Client: What is the target, and where does the antibody sit on it?

Consultant: It is a BolA-like protein from Filarioidea, the filarial worms. The site covers a helical face and the loops and strand beside it. All structures and binding outcomes here are computed rather than measured.

Client: This is the target sequence: MNVTLQKKLEMALKPTHLSVEDFSDGCGLKFRLVIVSDSFDNKTTLASHRLVYDVLKEEMQAIHALEIKTYTPEKWNAIDESEKTKTVY

And this is the starting antibody Fv: VH: QVQLVQSGAEVKKPGASVKVSCKASGYSSNAIANNWVRQATGQGLEWMGGMDLGTGGTGYAQKFQGRVTMTTNTAISTAYMELSSLRSEDTAVYYCVRSHLLIYPGELLYWMDPWGQGTLVTVSS VL: QSVLTQPPSASGTPGQRVTISCSGSSSIIEGSDISWYQQLPGTAPKLLIYSDNKRASGVPDRFSGSKSGTSASLAIGGLQSEDEADYYCAADLDSPEQWAVFGGGTRLTVL

Predicted structure:
Amino acid sequence: MNVTLQKKLEMALKPTHLSVEDFSDGCGLKFRLVIVSDSFDNKTTLASHRLVYDVLKEEMQAIHALEIKTYTPEKWNAIDESEKTKTVY
Amino acid sequence: QVQLVQSGAEVKKPGASVKVSCKASGYSSNAIANNWVRQATGQGLEWMGGMDLGTGGTGYAQKFQGRVTMTTNTAISTAYMELSSLRSEDTAVYYCVRSHLLIYPGELLYWMDPWGQGTLVTVSS
Amino acid sequence: QSVLTQPPSASGTPGQRVTISCSGSSSIIEGSDISWYQQLPGTAPKLLIYSDNKRASGVPDRFSGSKSGTSASLAIGGLQSEDEADYYCAADLDSPEQWAVFGGGTRLTVL
């Protein structure tokens, strides 16, 4: 699953940074995504998350929990290194 | 559960500005935006603009571009909407509304709830 | 100009089923999530339906939503006197400068 997510996100969004963290447990498949892409330029959080969801729509049938952070490269490069490791929501 | 409490009613003259506050009480981990919607007396609902909590950016409806500014003070959980160059047509109840996003297996859910109690702004000469 | 058009009024008697329509272009109706709001006199709007057909917390199952083509509908079954209110449809848009648009509203009278 992790490799499938990486390949689909890389093909569709061409990210400058991509992190796919598997935190699955006995309840099912769980992933945290950090995606940095020009595809998020001039988009709301809702529009950006819908775009990621649409890319992964087949995989979402099997994923129990998905946490998504989306950034433009400009916003990502402006973030302090310590903040890049935190959940923003 | 989250409640939104707005500042009190205001009376303004044409050409003035108004700033309405909206304080959130309680906790919501799924909130992604603050929105402002107005309703003139006996009229429908009109989306004015919002602030995206994830991006930090704003969006303003074309009708209000150049006259509206939306800000937040996160330390006190308060959103603000300022409307300048007021006209009699701006007489309305102004609502703040939160948006939420939740991702379930097979679903992406988005909703606008709760609404503040509303703030009447009256513009008269 | 309203992107979403609703009849200005609707009526029914207690126990009946009433539907309220919301018309727009197929790109808006099929391309957006549709939500419905109830506004009782003198109060703020309350979310009834989101994501086309999902009921908000605490909303009775006699309220239901649907959409097809150029139209969305709110159905209210088992009509009660407390359902007398204004009802608004809305579309959530992906536009960075227009996140939502509302219909003109429908005043429901319970006779």

How do they meet?

Consultant: Numbering runs sequentially along each chain, and antibody residues are marked heavy or light. Heavy D52 hydrogen-bonds to target T45, while CDR-H3 spreads from target L46 and Y53 across to H64 and I68. Light D33, D92 and D94 form salt bridges with target R50.

Client: The first round is heavy Y110M, in CDR-H3. How does it fare?

Consultant: It is a poorer predicted binder, so tyrosine stays. Both side chains rest against target L46, and light D92 now touches that leucine too. The broad aromatic ring may cover it better than a flexible methionine does, though the contacts alone don't show why.

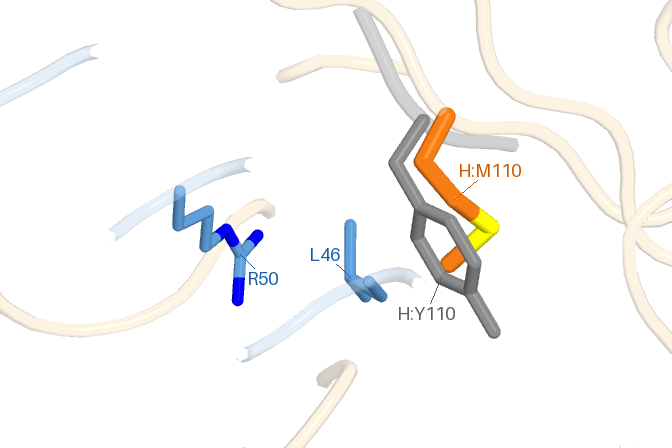
Heavy Y110M beside target L46 and R50, with the old side chain gray, the new one orange and target residues blue. Throughout, dashed lines are the polar contacts of just the one model drawn; only those that persist from model to model count as bonds in the text.

Client: What about heavy D52Y, in CDR-H2?

Consultant: That is computed to be highly unfavorable, and it is dropped. The aspartate fits against target T45 and hydrogen-bonds to both its side chain and its backbone. The tyrosine variant cannot be placed reliably, so its contacts are unknown. A bulky ring probably cannot reproduce the close polar fit of a small carboxylate.

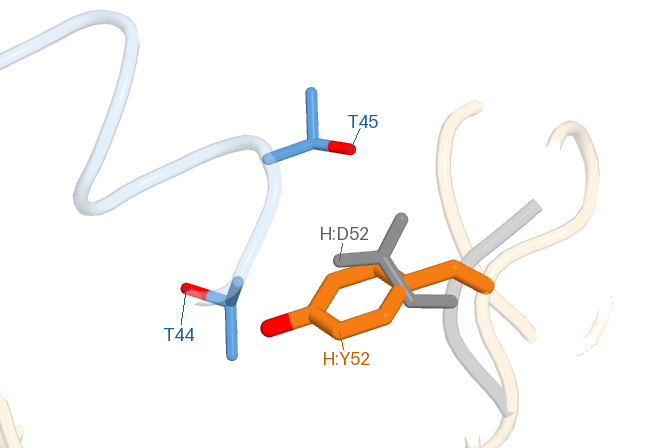
Heavy D52Y laid onto the earlier design's pose, near target T44 and T45.

Client: And heavy Y104L, in CDR-H3?

Consultant: This change is predicted to improve binding and becomes part of the best design so far. Tyrosine only grazes target M60, and leucine only grazes target Y53 and M60. Such faint contacts don't explain the gain, although a smaller side chain may let the loop settle more easily.

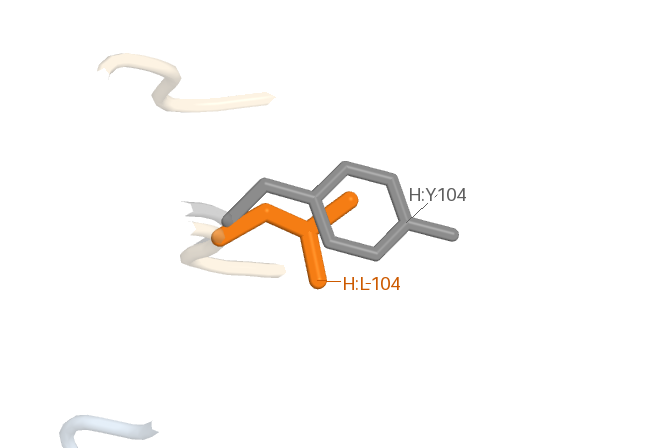
Heavy Y104L, with no target residue close enough to draw.

Client: What does heavy L104D do at the same position?

Consultant: It is expected to hurt, so leucine is retained. Aspartate loses the light touch on target Y53 and M60 and finds no stable contact of its own. Heavy I32 also comes off target L46, heavy I103 comes off target Y53, and heavy G106 loses its backbone hydrogen bond with target M60. That suggests the cost lies in disturbing other residues.

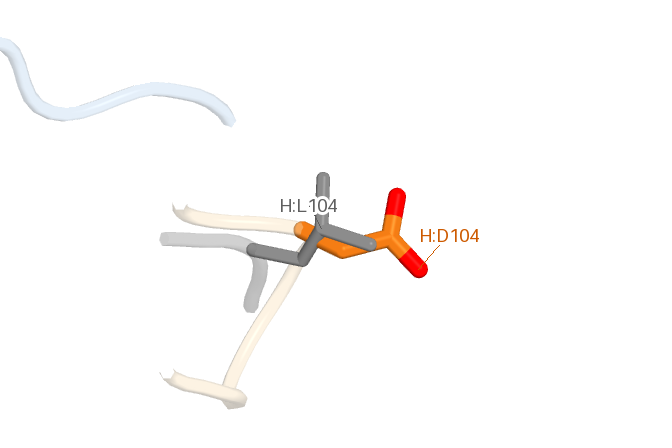
Heavy L104D, with no target residue near enough to show.

Client: How does heavy L108Q, further along CDR-H3, compare?

Consultant: It is far inferior by the score and is not kept. Glutamine lies against target R50 and Y53 just as leucine does, and heavy L101 even adds contact with target L46. The likely difference is chemical: an aromatic ring and the hydrocarbon stem of an arginine suit a nonpolar partner, whereas an amide is costly to withdraw from water.

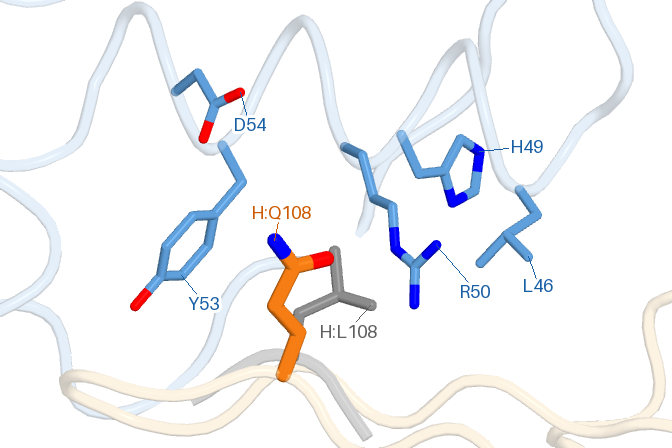
Heavy L108Q among target L46, H49, R50, Y53 and D54.

Client: This round repeats heavy D52Y, now with heavy L104 in place. What happens?

Consultant: It is predicted to impair binding severely, and aspartate stays. Where the aspartate has well-defined hydrogen bonds to target T45, the variant again has no trustworthy placement. The change in CDR-H3 does not appear to make this CDR-H2 contact dispensable.

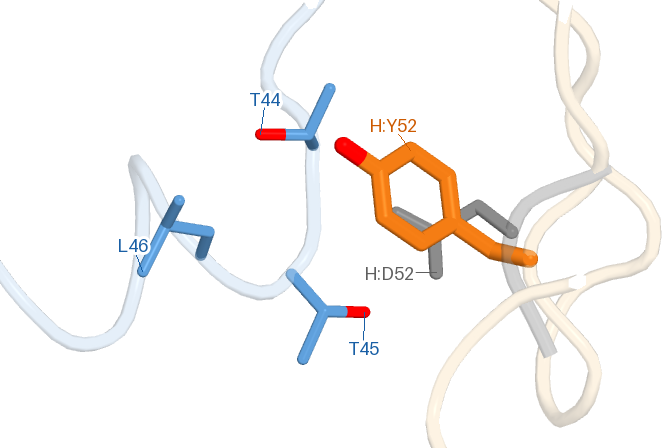
Heavy D52Y overlaid on the earlier design's pose, beside target T44, T45 and L46.

Client: What comes of heavy T55N, also in CDR-H2?

Consultant: Predicted binding is about the same, so threonine remains. The hydrogen bond to target K75 comes from this residue's backbone and survives the swap. Asparagine adds one to the backbone of target K43, but a new hydrogen bond may do little more than replace one with water.

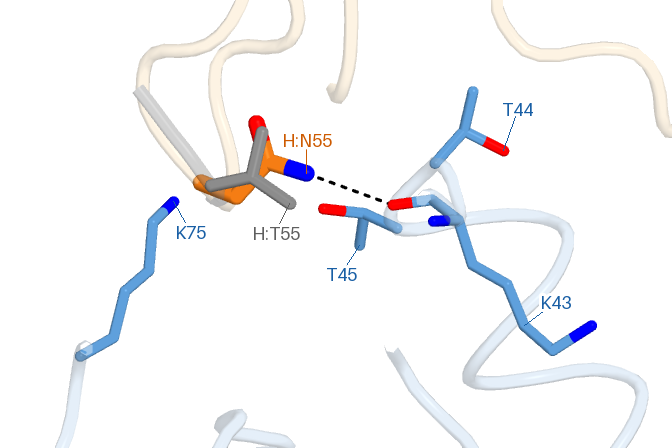
Heavy T55N with target K43, T44, T45 and K75.

Client: And heavy L53K, in that same loop?

Consultant: It is computed to be neutral and is not carried forward. Neither leucine nor lysine has lasting contact with the target, so the new charge has no evident partner there. Elsewhere, heavy T55 gains contact with target T44, while target L46 gains light D92 and loses heavy I32, with no clear net effect.

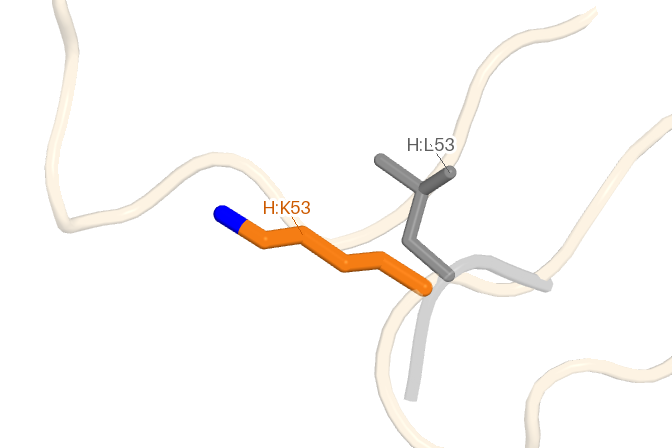
Heavy L53K, with no target residue within drawing range.

Client: Back in CDR-H3, how does heavy L108E turn out?

Consultant: It is a much poorer predicted binder, so leucine stays. Glutamate remains against target R50 and forms a salt bridge with it, but gives up the packing against target Y53. New contacts from heavy D52 to target T44 and heavy L101 to target L46 don't compensate. Together with glutamine, this points to a need for a hydrophobic side chain. Target R50 already has acidic partners on the light chain, so another may add little.

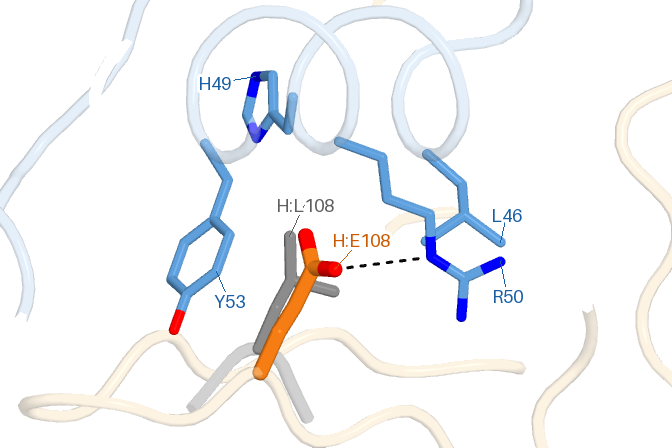
Heavy L108E among target L46, H49, R50 and Y53.

Client: What about heavy P105D, in the middle of CDR-H3?

Consultant: It is superior by the score and joins heavy Y104L in the best design so far. Proline simply leans on target H64, whereas aspartate makes a backbone-to-backbone hydrogen bond with it and also bonds to its side chain. Heavy I103 gains a backbone pairing with target L66, and heavy L104 now nestles against target H64 and A65. In exchange, the hydrogen bonds from heavy G106 to target M60 and heavy E107 to target Y53 disappear.

Proline restricts the backbone and has no amide hydrogen to donate, so replacing it plausibly lets the loop pair along the target's strand. This round cannot separate the benefit of removing proline from that of adding aspartate.

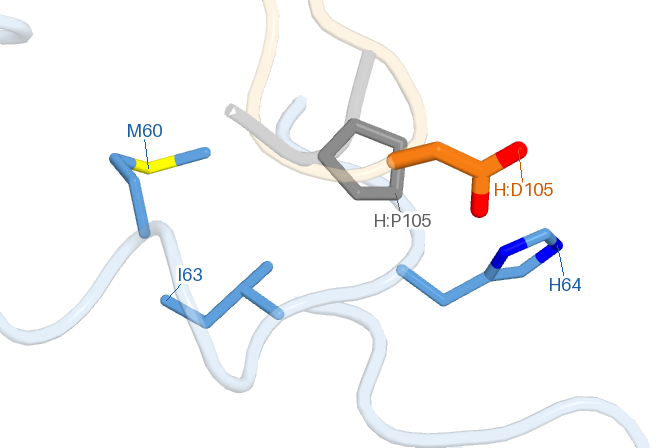
Heavy P105D beside target M60, I63 and H64.

Client: How does nearby heavy E107N do?

Consultant: It is expected to make little difference, and glutamate is retained. Either residue only brushes target Y53, so the negative charge here seems to contribute little.

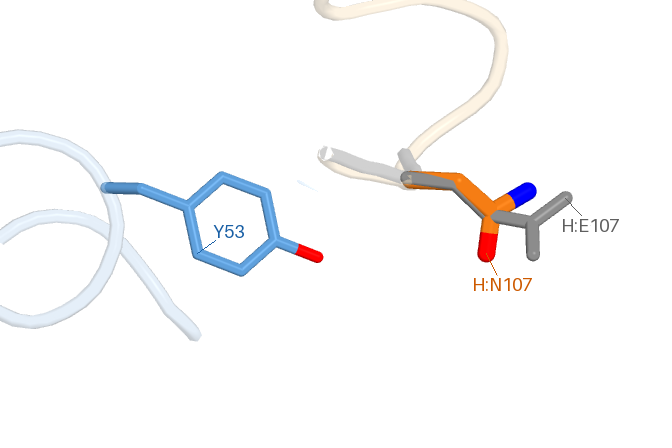
Heavy E107N near target Y53.

Client: Heavy D52Y comes up again, on the design carrying heavy Y104L/P105D. What is the result?

Consultant: It is expected to hurt greatly and is rejected. Once more, no dependable pose emerges when tyrosine replaces the aspartate that holds target T45. The same result in three backgrounds argues for a local requirement, though it doesn't distinguish lost hydrogen bonds from excess bulk.

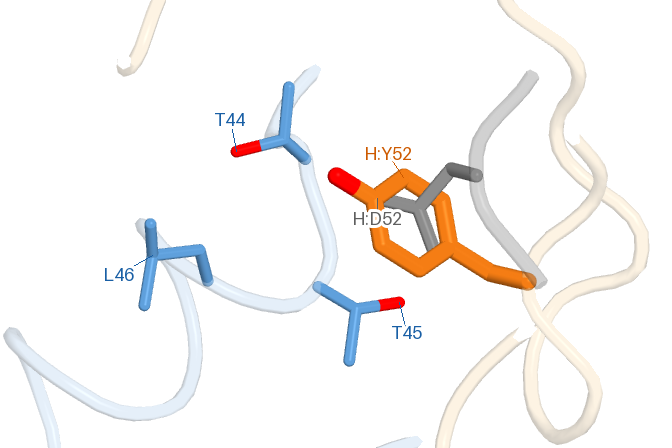
Heavy D52Y with target T44, T45 and L46.

Client: What does heavy L104M do in the current CDR-H3?

Consultant: It is about level by the score, so leucine stays. Leucine contacts target H64 and A65, while methionine keeps only H64. Heavy G106 also loses a backbone hydrogen bond with target I63, and the contacts don't explain why these losses cost so little.

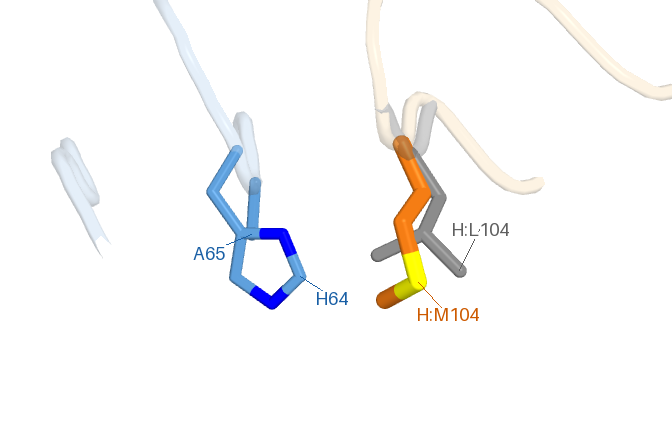
Heavy L104M beside target H64 and A65.

Client: And heavy L104E?

Consultant: Predicted binding is essentially unchanged, and the change is not adopted. Glutamate merely skims target H64 and leaves A65, which suggests leucine's packing there is not essential. The earlier setback with aspartate therefore isn't a general rule against negative charge. Glutamate is longer, and the neighboring proline has since been replaced; either could matter.

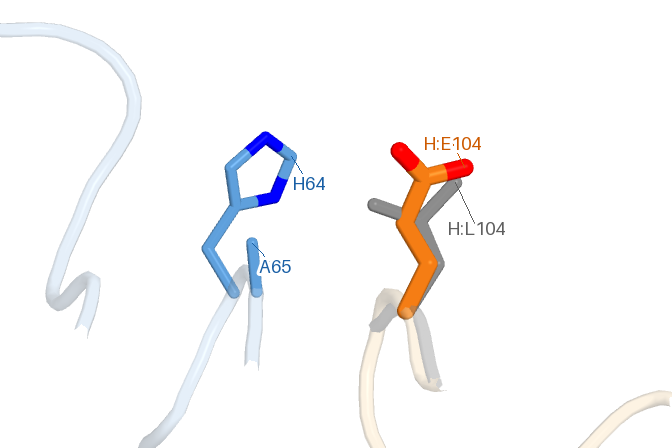
Heavy L104E near target H64 and A65.

Client: How about heavy L101H, near the start of CDR-H3?

Consultant: This is computed to be unfavorable, so leucine remains. Histidine keeps leucine's contact with target H49, adds a hydrogen bond to it and reaches target L46. However, heavy I32 parts from target T45, heavy L104 parts from target A65, and heavy G54 loses its hydrogen bond to target K75. Accommodating the polar ring may shift the antibody enough to outweigh the local gains.

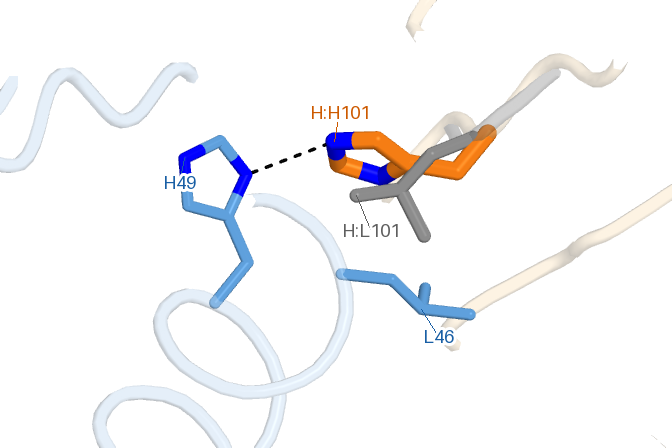
Heavy L101H with target L46 and H49.

Client: What happens with heavy L104V?

Consultant: It is an equivalent predicted binder, and leucine is kept. The shorter, branched valine holds on to target H64 but not A65. The hydrogen bonds from heavy G54 to target K75 and heavy G106 to target I63 also drop out without an evident penalty. Like methionine and glutamate, it suggests a tolerant position once heavy D105 is present.

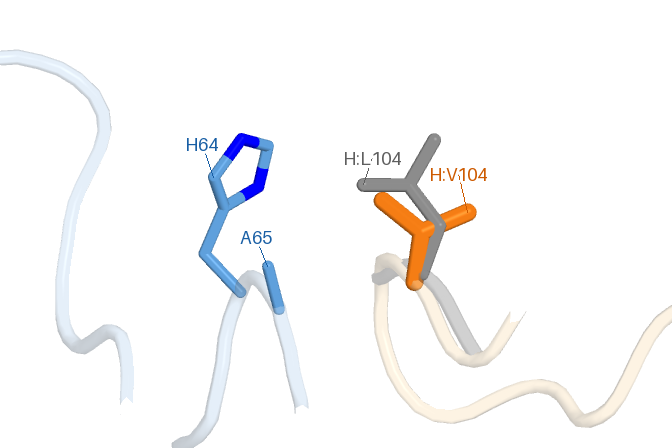
Heavy L104V next to target H64 and A65.

Client: And light P96L, in CDR-L3?

Consultant: The computed effect is negligible, so proline stays. Leucine preserves the contact with target N42 and extends to K43, but light D94 loses its salt bridge with target R50. The gain and loss may offset each other.

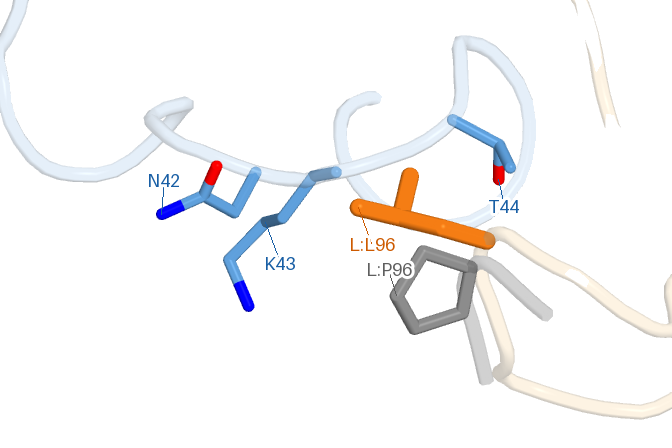
Light P96L beside target N42, K43 and T44.

Client: Which design comes out best overall?

Consultant: The one with heavy Y104L/P105D. It is a far better predicted binder than the starting design, and its interface is modelled with confidence. Its sequence is: VH: QVQLVQSGAEVKKPGASVKVSCKASGYSSNAIANNWVRQATGQGLEWMGGMDLGTGGTGYAQKFQGRVTMTTNTAISTAYMELSSLRSEDTAVYYCVRSHLLILDGELLYWMDPWGQGTLVTVSS VL: QSVLTQPPSASGTPGQRVTISCSGSSSIIEGSDISWYQQLPGTAPKLLIYSDNKRASGVPDRFSGSKSGTSASLAIGGLQSEDEADYYCAADLDSPEQWAVFGGGTRLTVL

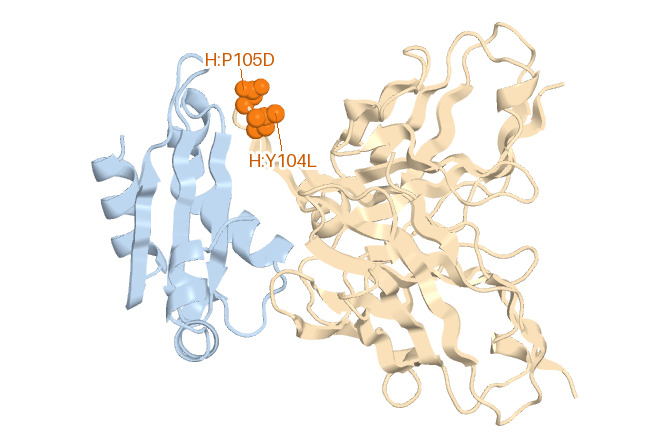
The whole final complex, with the target pale blue, the binder pale orange and the heavy Y104L/P105D side chains as orange spheres.

Client: So what does this target want from a binder?

Consultant: On the helical face, the predictions favor a small hydrogen-bonding aspartate at heavy 52 for target T45, and hydrophobic packing nearby: leucine at heavy 108 against target R50 and Y53, leucine at heavy 101 against target H49, and an aromatic ring at heavy 110 over target L46. Light D33, D92 and D94 supply the charge partners for target R50, though no round tests them directly.

Along target I63 to L66, the predictions favor a CDR-H3 that can pair backbone to backbone, with aspartate rather than proline at heavy 105. Leucine suits heavy 104, and methionine, valine or glutamate does about as well beside heavy D105. Heavy 53, 55 and 107 and light 96 tolerate the replacements tried.

They argue most strongly against tyrosine at heavy 52 and glutamine or glutamate at heavy 108. They also disfavor histidine at heavy 101, methionine at heavy 110 and, at least beside the original proline, aspartate or tyrosine at heavy 104. On the helical face, an extra hydrogen bond or salt bridge is not expected to repay the loss of a well-placed leucine.